Designing a minibinder against a Collinsella DUF559 domain-containing protein

Target, a DUF559 domain-containing protein from Collinsella: METAFVMMLVMPKREGGLGIRGLEMDYRIEVNARARHLTARSCFYCDVYLPRIHLDIEYHGFFHDDEMRAVEDDERERALRAMGHGVMAIRRWGFFNRAVFGRFMLCIRRKMGISPAALPDEFELRQEELRRFVLRRMA

Starting binder: KEEEDLYRLYLQVFFSLIKESKSSSSRSSSAFKLLEDINDIEEDNRFTEAEILKQIRELIPNYGFDIEELIKAAR

The predicted pose of the binder on its target:
Amino acid sequence: METAFVMMLVMPKREGGLGIRGLEMDYRIEVNARARHLTARSCFYCDVYLPRIHLDIEYHGFFHDDEMRAVEDDERERALRAMGHGVMAIRRWGFFNRAVFGRFMLCIRRKMGISPAALPDEFELRQEELRRFVLRRMA
Amino acid sequence: KEEEDLYRLYLQVFFSLIKESKSSSSRSSSAFKLLEDINDIEEDNRFTEAEILKQIRELIPNYGFDIEELIKAAR
Repeated sequence: METAFVMMLVMPKREGGLGIRGLEMDYRIEVNARARHLTARSCFYCDVYLPRIHLDIEYHGFFHDDEMRAVEDDERERALRAMGHGVMAIRRWGFFNRAVFGRFMLCIRRKMGISPAALPDEFELRQEELRRFVLRRMA
Repeated sequence: KEEEDLYRLYLQVFFSLIKESKSSSSRSSSAFKLLEDINDIEEDNRFTEAEILKQIRELIPNYGFDIEELIKAAR
């Protein structure tokens, strides 16, 4: 799932991706004085991170909805935000729901400052073709 | 036909590069630098599709990757 999402971000716009540069995987963020009182952890690892806009993008699997993980996610989010990092999360079902996925990608596009004028003709069609390609290879 | 070949090459190479970046931290930065260079070539409106494809094929070995192995791994 993570590979499919990274493809949607980094592939060229003419191929249906966002053409994002500087993406980091497994990015380590050390807890500093701004967040030391919010967590016992010494660091966090971001599966997908966009340094230019200080954004942690998270994939949440089937077990995300249990009460213990909800508490841990709240702590992580508050600690990351206290250190100046944004957090966006998508669930597995969001990747398979075209409308949910499209809104998630639109939010990222806007945060990266990619205007509609920078998108090629038929971008939405090409984006959907790419999404189907990567989802087919994850099944 | 050249557009189809380029699209297929992009999909296969990028998919393989992303998979390799997850499996080895030492190859991770090389893989993403290659992807960024490919994006730069693609965004230059002065190159034809054939010129872009040629540049990508020549660039991949410079980062220590084998284009045929990457294409096979994407399957």

All structures and binding effects here are computed and would need testing by experiment.

1. Together, the binder swaps F14L, I18P, E42R and E43Y likely disfavor complex formation, so the starting binder remains the parent sequence, the best design so far. The variant cannot be placed reliably on the target. In the parent, F14 and I18 of helix 1 cover target T3, V6, M7, M11 and P12, while E42 and E43 of helix 2 meet target R14 and R21, respectively. Proline may distort helix 1, and losing both acids may suit the arginines poorly, but these effects cannot be separated.

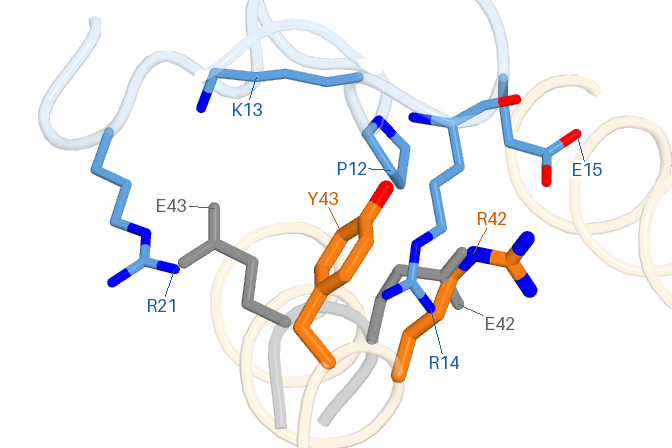
E43Y and E42R overlaid on the parent's pose near target R14, E15 and R21, with old side chains gray, new ones orange and target residues blue. Dashes in these pictures mark polar contacts in a single prediction; the discussion ignores those that don't recur across predictions.

2. If the binder takes on D40Y, its engagement with the target will likely be impaired. D40, on helix 2, forms a salt bridge with target R21 that a neutral tyrosine cannot reproduce. This plausibly explains the loss, although the variant has no dependable bound structure. The swap is dropped.

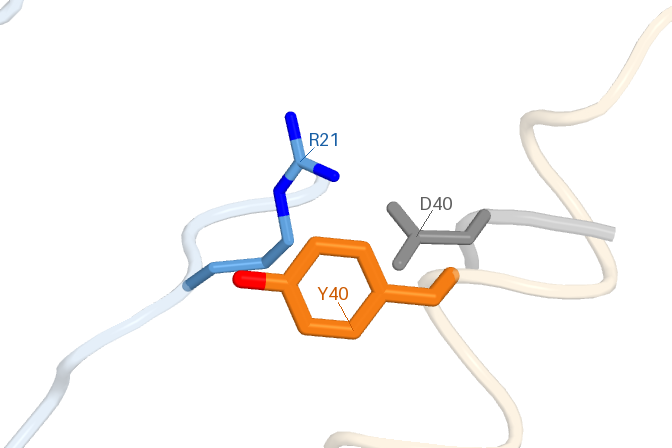
D40Y beside target R21.

3. The affinity of the variant with F32L, E36I and D40A is estimated to be lower than that of the parent sequence, which stays. Along helix 2, F32 rests against target V6, L23 and M25, and E36 lies against target R21 while hydrogen-bonding to the backbone of target G22. The swaps shrink a hydrophobic side chain and remove two acids near the arginine. Either could matter, and the variant's placement is uncertain.

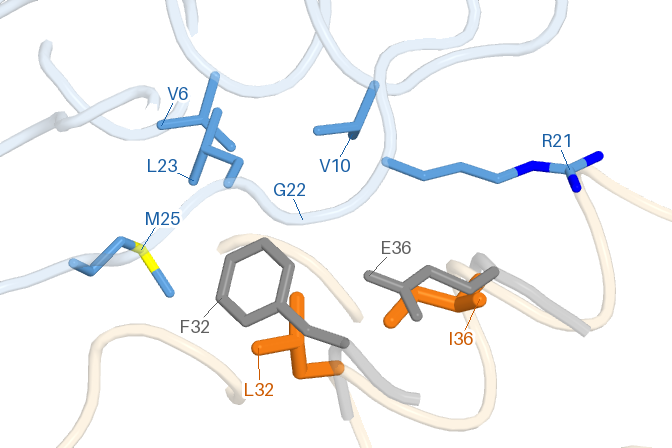
F32L and E36I with target V6, R21, G22, L23 and M25.

4. Swap in F15V, I18T, D40Q and E42L, and the binder is predicted to end up weaker. F15, on helix 1, reaches target T3, M7 and R137, next to the surface covered by binder I18. Valine and threonine offer less nonpolar bulk, while the other swaps remove negative charge near target R21 and R14. No trustworthy complex emerges to distinguish these possible causes, and none of the swaps is kept.

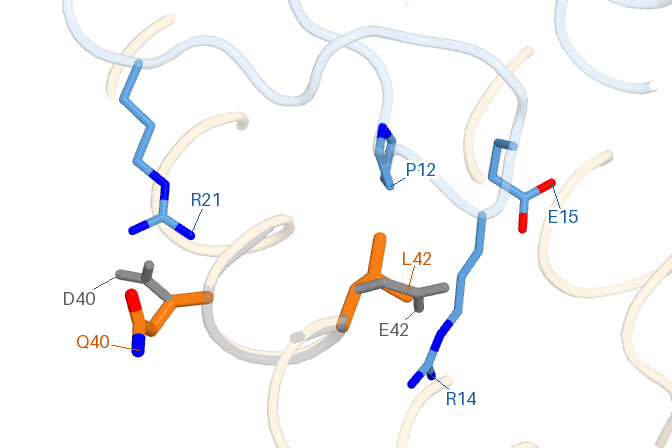
E42L and D40Q overlaid on the parent's pose near target P12, R14, E15 and R21.

5. The combination of F14V, F15Y, S21W and N39D likely disfavors complex formation and is discarded. It alters both interface phenylalanines of helix 1 and puts a large ring where S21 only grazes target M25. On helix 2, N39 hydrogen-bonds to the backbone of target V10, and aspartate lacks its side-chain donor. The new contacts cannot be modelled with confidence, so the cause remains open.

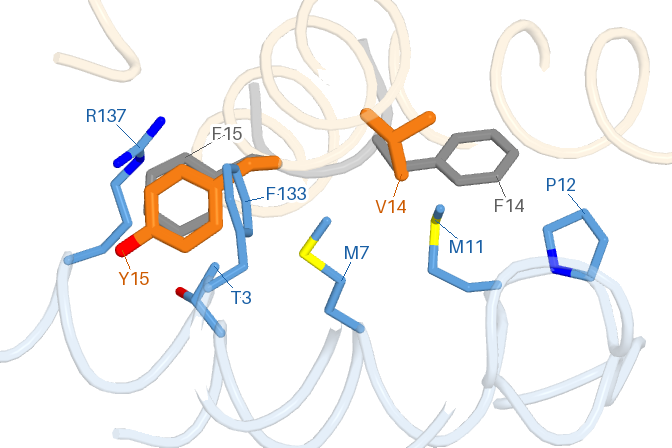
F15Y and F14V with target T3, M7, M11, P12 and R137.

6. If the binder takes on Y7P, D37E and E42F, its engagement will likely be preserved at about the same level. On helix 1, P7 only brushes target E15, where tyrosine rested, and position 37 on helix 2 makes no lasting contact either way. F42 keeps the contacts with target P12 and R14 and removes a like charge near target E15, but binder N45 loses its hydrogen bond to target R14. Gains and losses may cancel, and the parent sequence is retained.

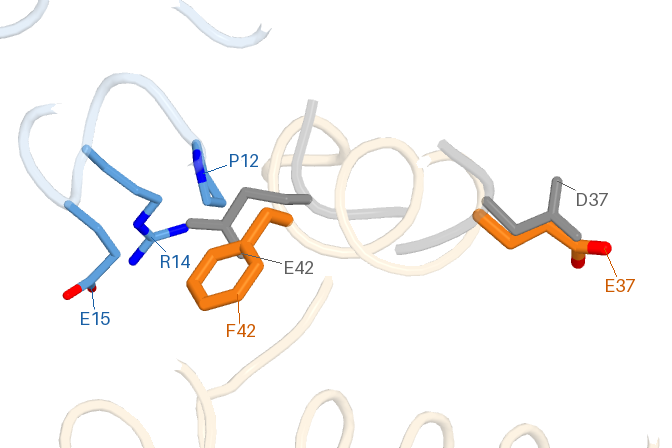
E42F and D37E with target P12, R14 and E15.

7. The L35I variant's affinity is estimated to be higher than that of the parent sequence, and the swap is carried forward. Leucine at this helix 2 position scarcely reaches target V10, whereas isoleucine sits against it. Binder F14 also gains contact with target V10, and I18 with target M25, although F15 loses target R137 and E42 loses its backbone hydrogen bond to target R14. Branching closer to the backbone appears to fit this hydrophobic patch better.

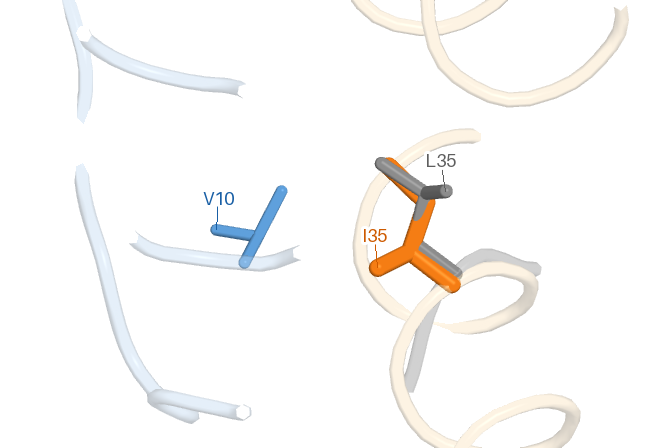
L35I beside target V10.

8. Swap in Y7P, F47Y and Q55R, and the binder is predicted to end up far stronger. All three enter the parent sequence. P7 lies against target E15 as tyrosine did, while positions 47, in a loop, and 55, on helix 3, have no stable target contact before or after. Binder E42 is no longer close to target E15, which may ease repulsion. The contacts do not explain so large a gain, and no single swap can be credited.

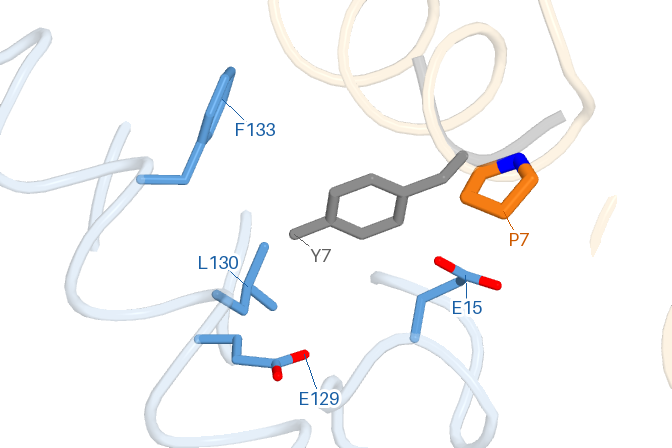
Y7P with target E15, E129, L130 and F133.

9. S21A likely leaves complex formation essentially unaffected and is not adopted. Serine and alanine at this helix 1 position both just skim target M25, suggesting that the hydroxyl contributes little.

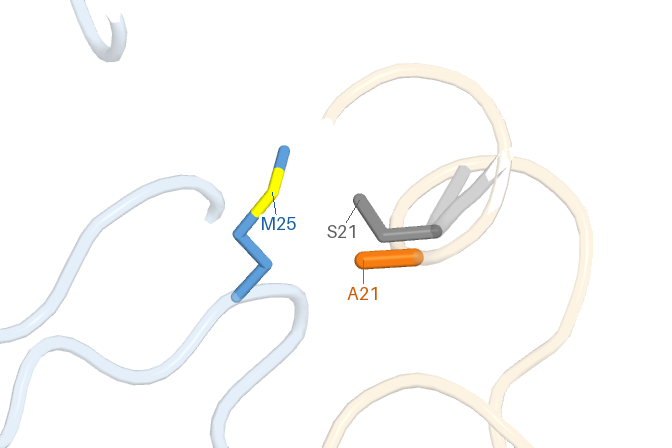
S21A beside target M25.

10. If the binder takes on E42F alone, its engagement will likely be impaired, so E42 stays. In the current parent it forms a salt bridge with target R14. Phenylalanine contacts target P12 and E15 and makes a backbone hydrogen bond to target R14, but the salt bridge disappears, as does one between binder E43 and target K13. Lost charge pairing probably outweighs a new hydrogen bond from binder Y10 to target E15. In step 6, E42F came with other swaps, and E42 had no salt bridge to lose.

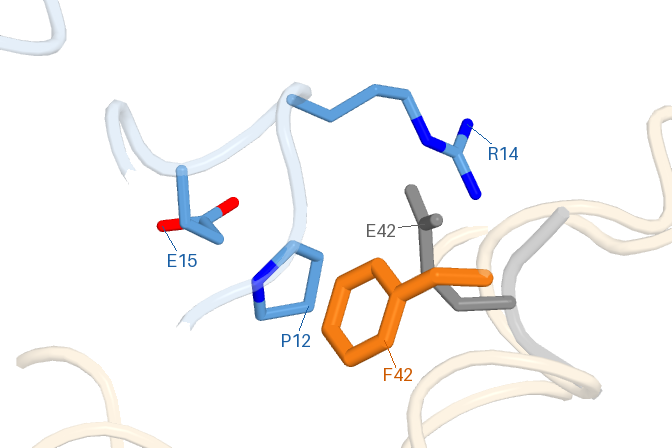
E42F with target P12, R14 and E15.

11. With F15M, K19E, S21R and I52A, affinity is estimated to be far below that of the parent sequence, and the set is dropped. Binder M15 meets target M138 in place of T3, M7 and R137. Positions 19 and 21 lose their marginal contacts, I18 leaves target M7, and A74 loses its backbone hydrogen bond to target R137. Losing the ring may loosen helix 1, though I52A, on helix 3 and outside the interface, could also weaken the binder's fold.

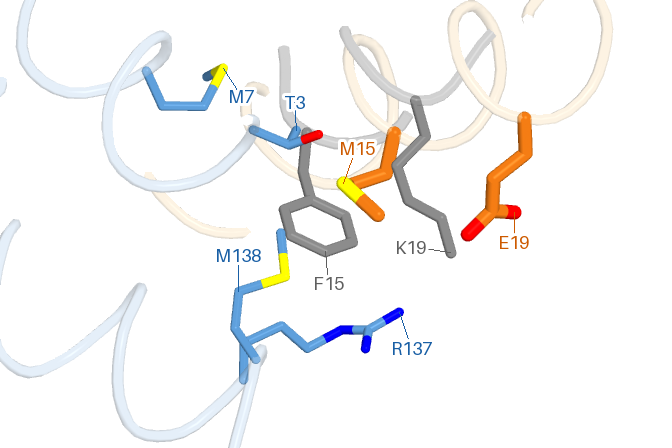
F15M and K19E with target T3, M7, R137 and M138.

12. Swap in F32Q, and the binder is expected to end up far weaker. A polar amide replaces the ring that covers target V6, L23 and M25, and no reliable binding arrangement is found. Because the swap is made alone, it points to F32 as a hydrophobic anchor. The parent sequence keeps it.

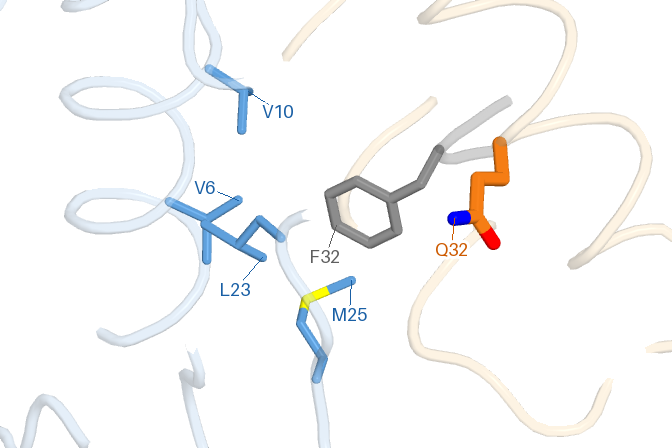
F32Q with target V6, V10, L23 and M25.

13. Together, F15Q, I18V, D40G and R75K likely disfavor complex formation strongly, and none is kept. The first two reduce the nonpolar surface facing target T3 and M7. Glycine removes the acid paired with target R21 and may destabilize helix 2, while the terminal R75 has only a glancing contact with target R137 to lose. With the variant's placement unresolved, each swap's share is unknown.

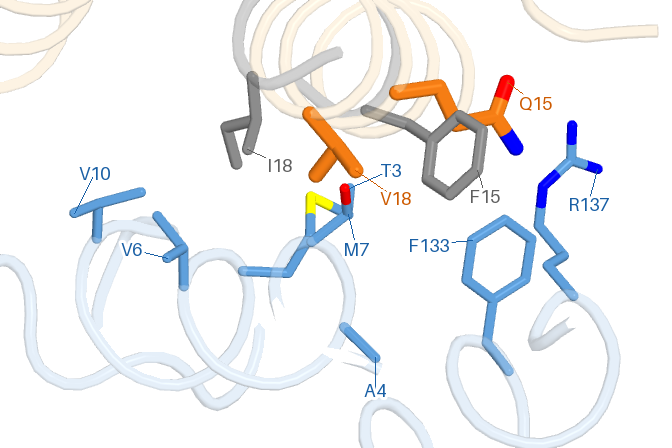
I18V and F15Q overlaid on the parent's pose near target T3, V6, M7 and R137.

14. If the binder takes on E43D, its engagement will likely be impaired. E43 forms salt bridges with target K13 and R21, whereas aspartate keeps only the latter. Since the charge is unchanged, shorter reach is the probable cause, and glutamate is retained.

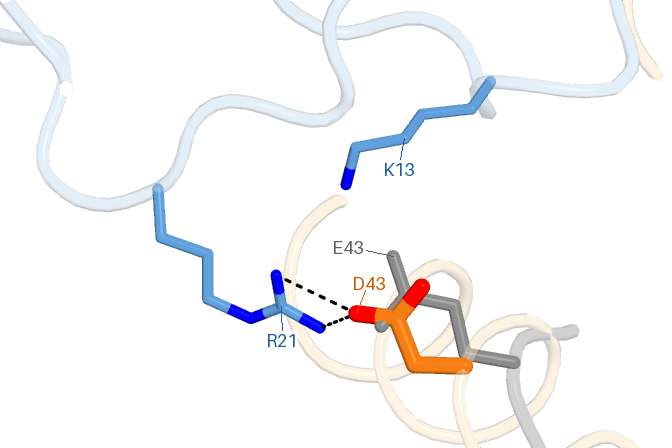
E43D with target K13 and R21.

15. The variant with F14Q, I18F and E42D has an estimated affinity far lower than the parent sequence and is set aside. F14 spans target M7, V10, M11 and P12, of which glutamine keeps only M11. Binder F18 spreads onto target V10 and M11 but leaves T3, and D42 holds target R14 by a backbone hydrogen bond instead of a salt bridge. The new ring apparently fails to offset these losses, though its own effect is not isolated.

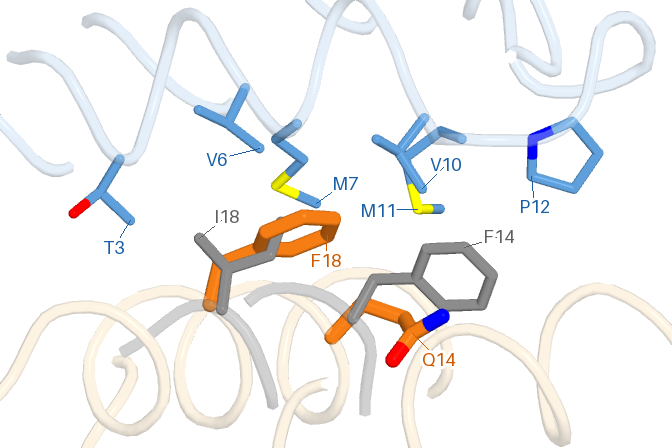
I18F and F14Q with target V6, M7, V10, M11 and P12.

16. Swap in Y10L, L11K, Q12L and N39S, and the binder is predicted to end up stronger, so all four are kept. On helix 1, K11 forms a salt bridge with target E15 and lies along target L130 and F133, where leucine met target M11 and F133. L12 adds a contact with target F133 that glutamine lacked. These gains may outweigh the losses: L10 keeps target E15 but not M11 or P12, S39 lacks the hydrogen bond to target V10, and E43 no longer pairs with target K13. The improvement belongs to the set as a whole.

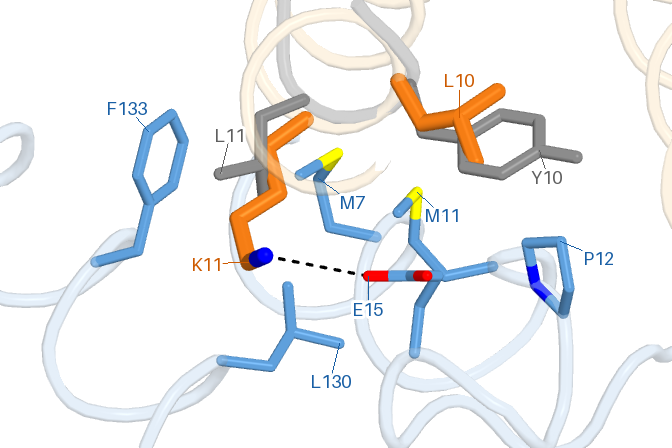
L11K and Y10L with target M11, P12, E15, L130 and F133.

The best design carries Y7P, Y10L, L11K, Q12L, L35I, N39S, F47Y and Q55R. It is predicted to bind far better than the starting binder, through a confidently modelled interface.

Final binder: KEEEDLPRLLKLVFFSLIKESKSSSSRSSSAFKLIEDISDIEEDNRYTEAEILKRIRELIPNYGFDIEELIKAAR

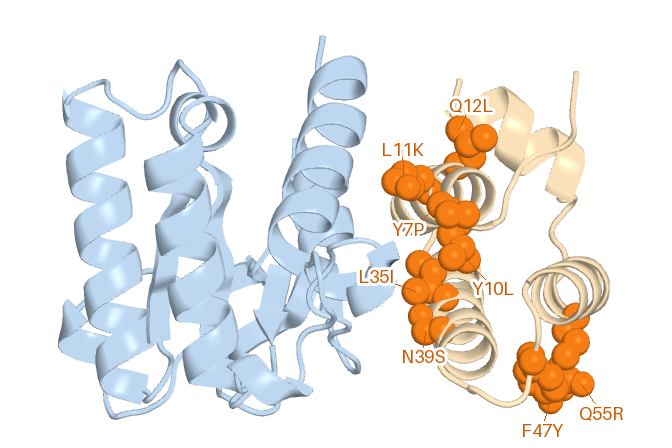
The final complex, with the target pale blue, the binder pale orange and side chains that differ from the start as orange spheres.

The predictions favor a binder that covers target V6, M7, V10, M11, P12, L23 and M25 with hydrophobic side chains: phenylalanine at binder positions 14, 15 and 32, and isoleucine at 18 and 35. Around this patch they favor acids, with binder E36, D40 and E43 facing target R21 and binder E42 facing target R14. Single swaps support F32, I35, D40, E42 and E43. Evidence for the rest comes from combined swaps, as it does for binder P7, Y47 and R55, and for K11 and L12 near target E15 and F133. The predictions argue against a polar residue at binder position 32, aromatic replacements for the paired acids at 40 and 42, and a shorter acid at 43. Less directly, they disfavor smaller or more polar side chains at 14, 15 and 18.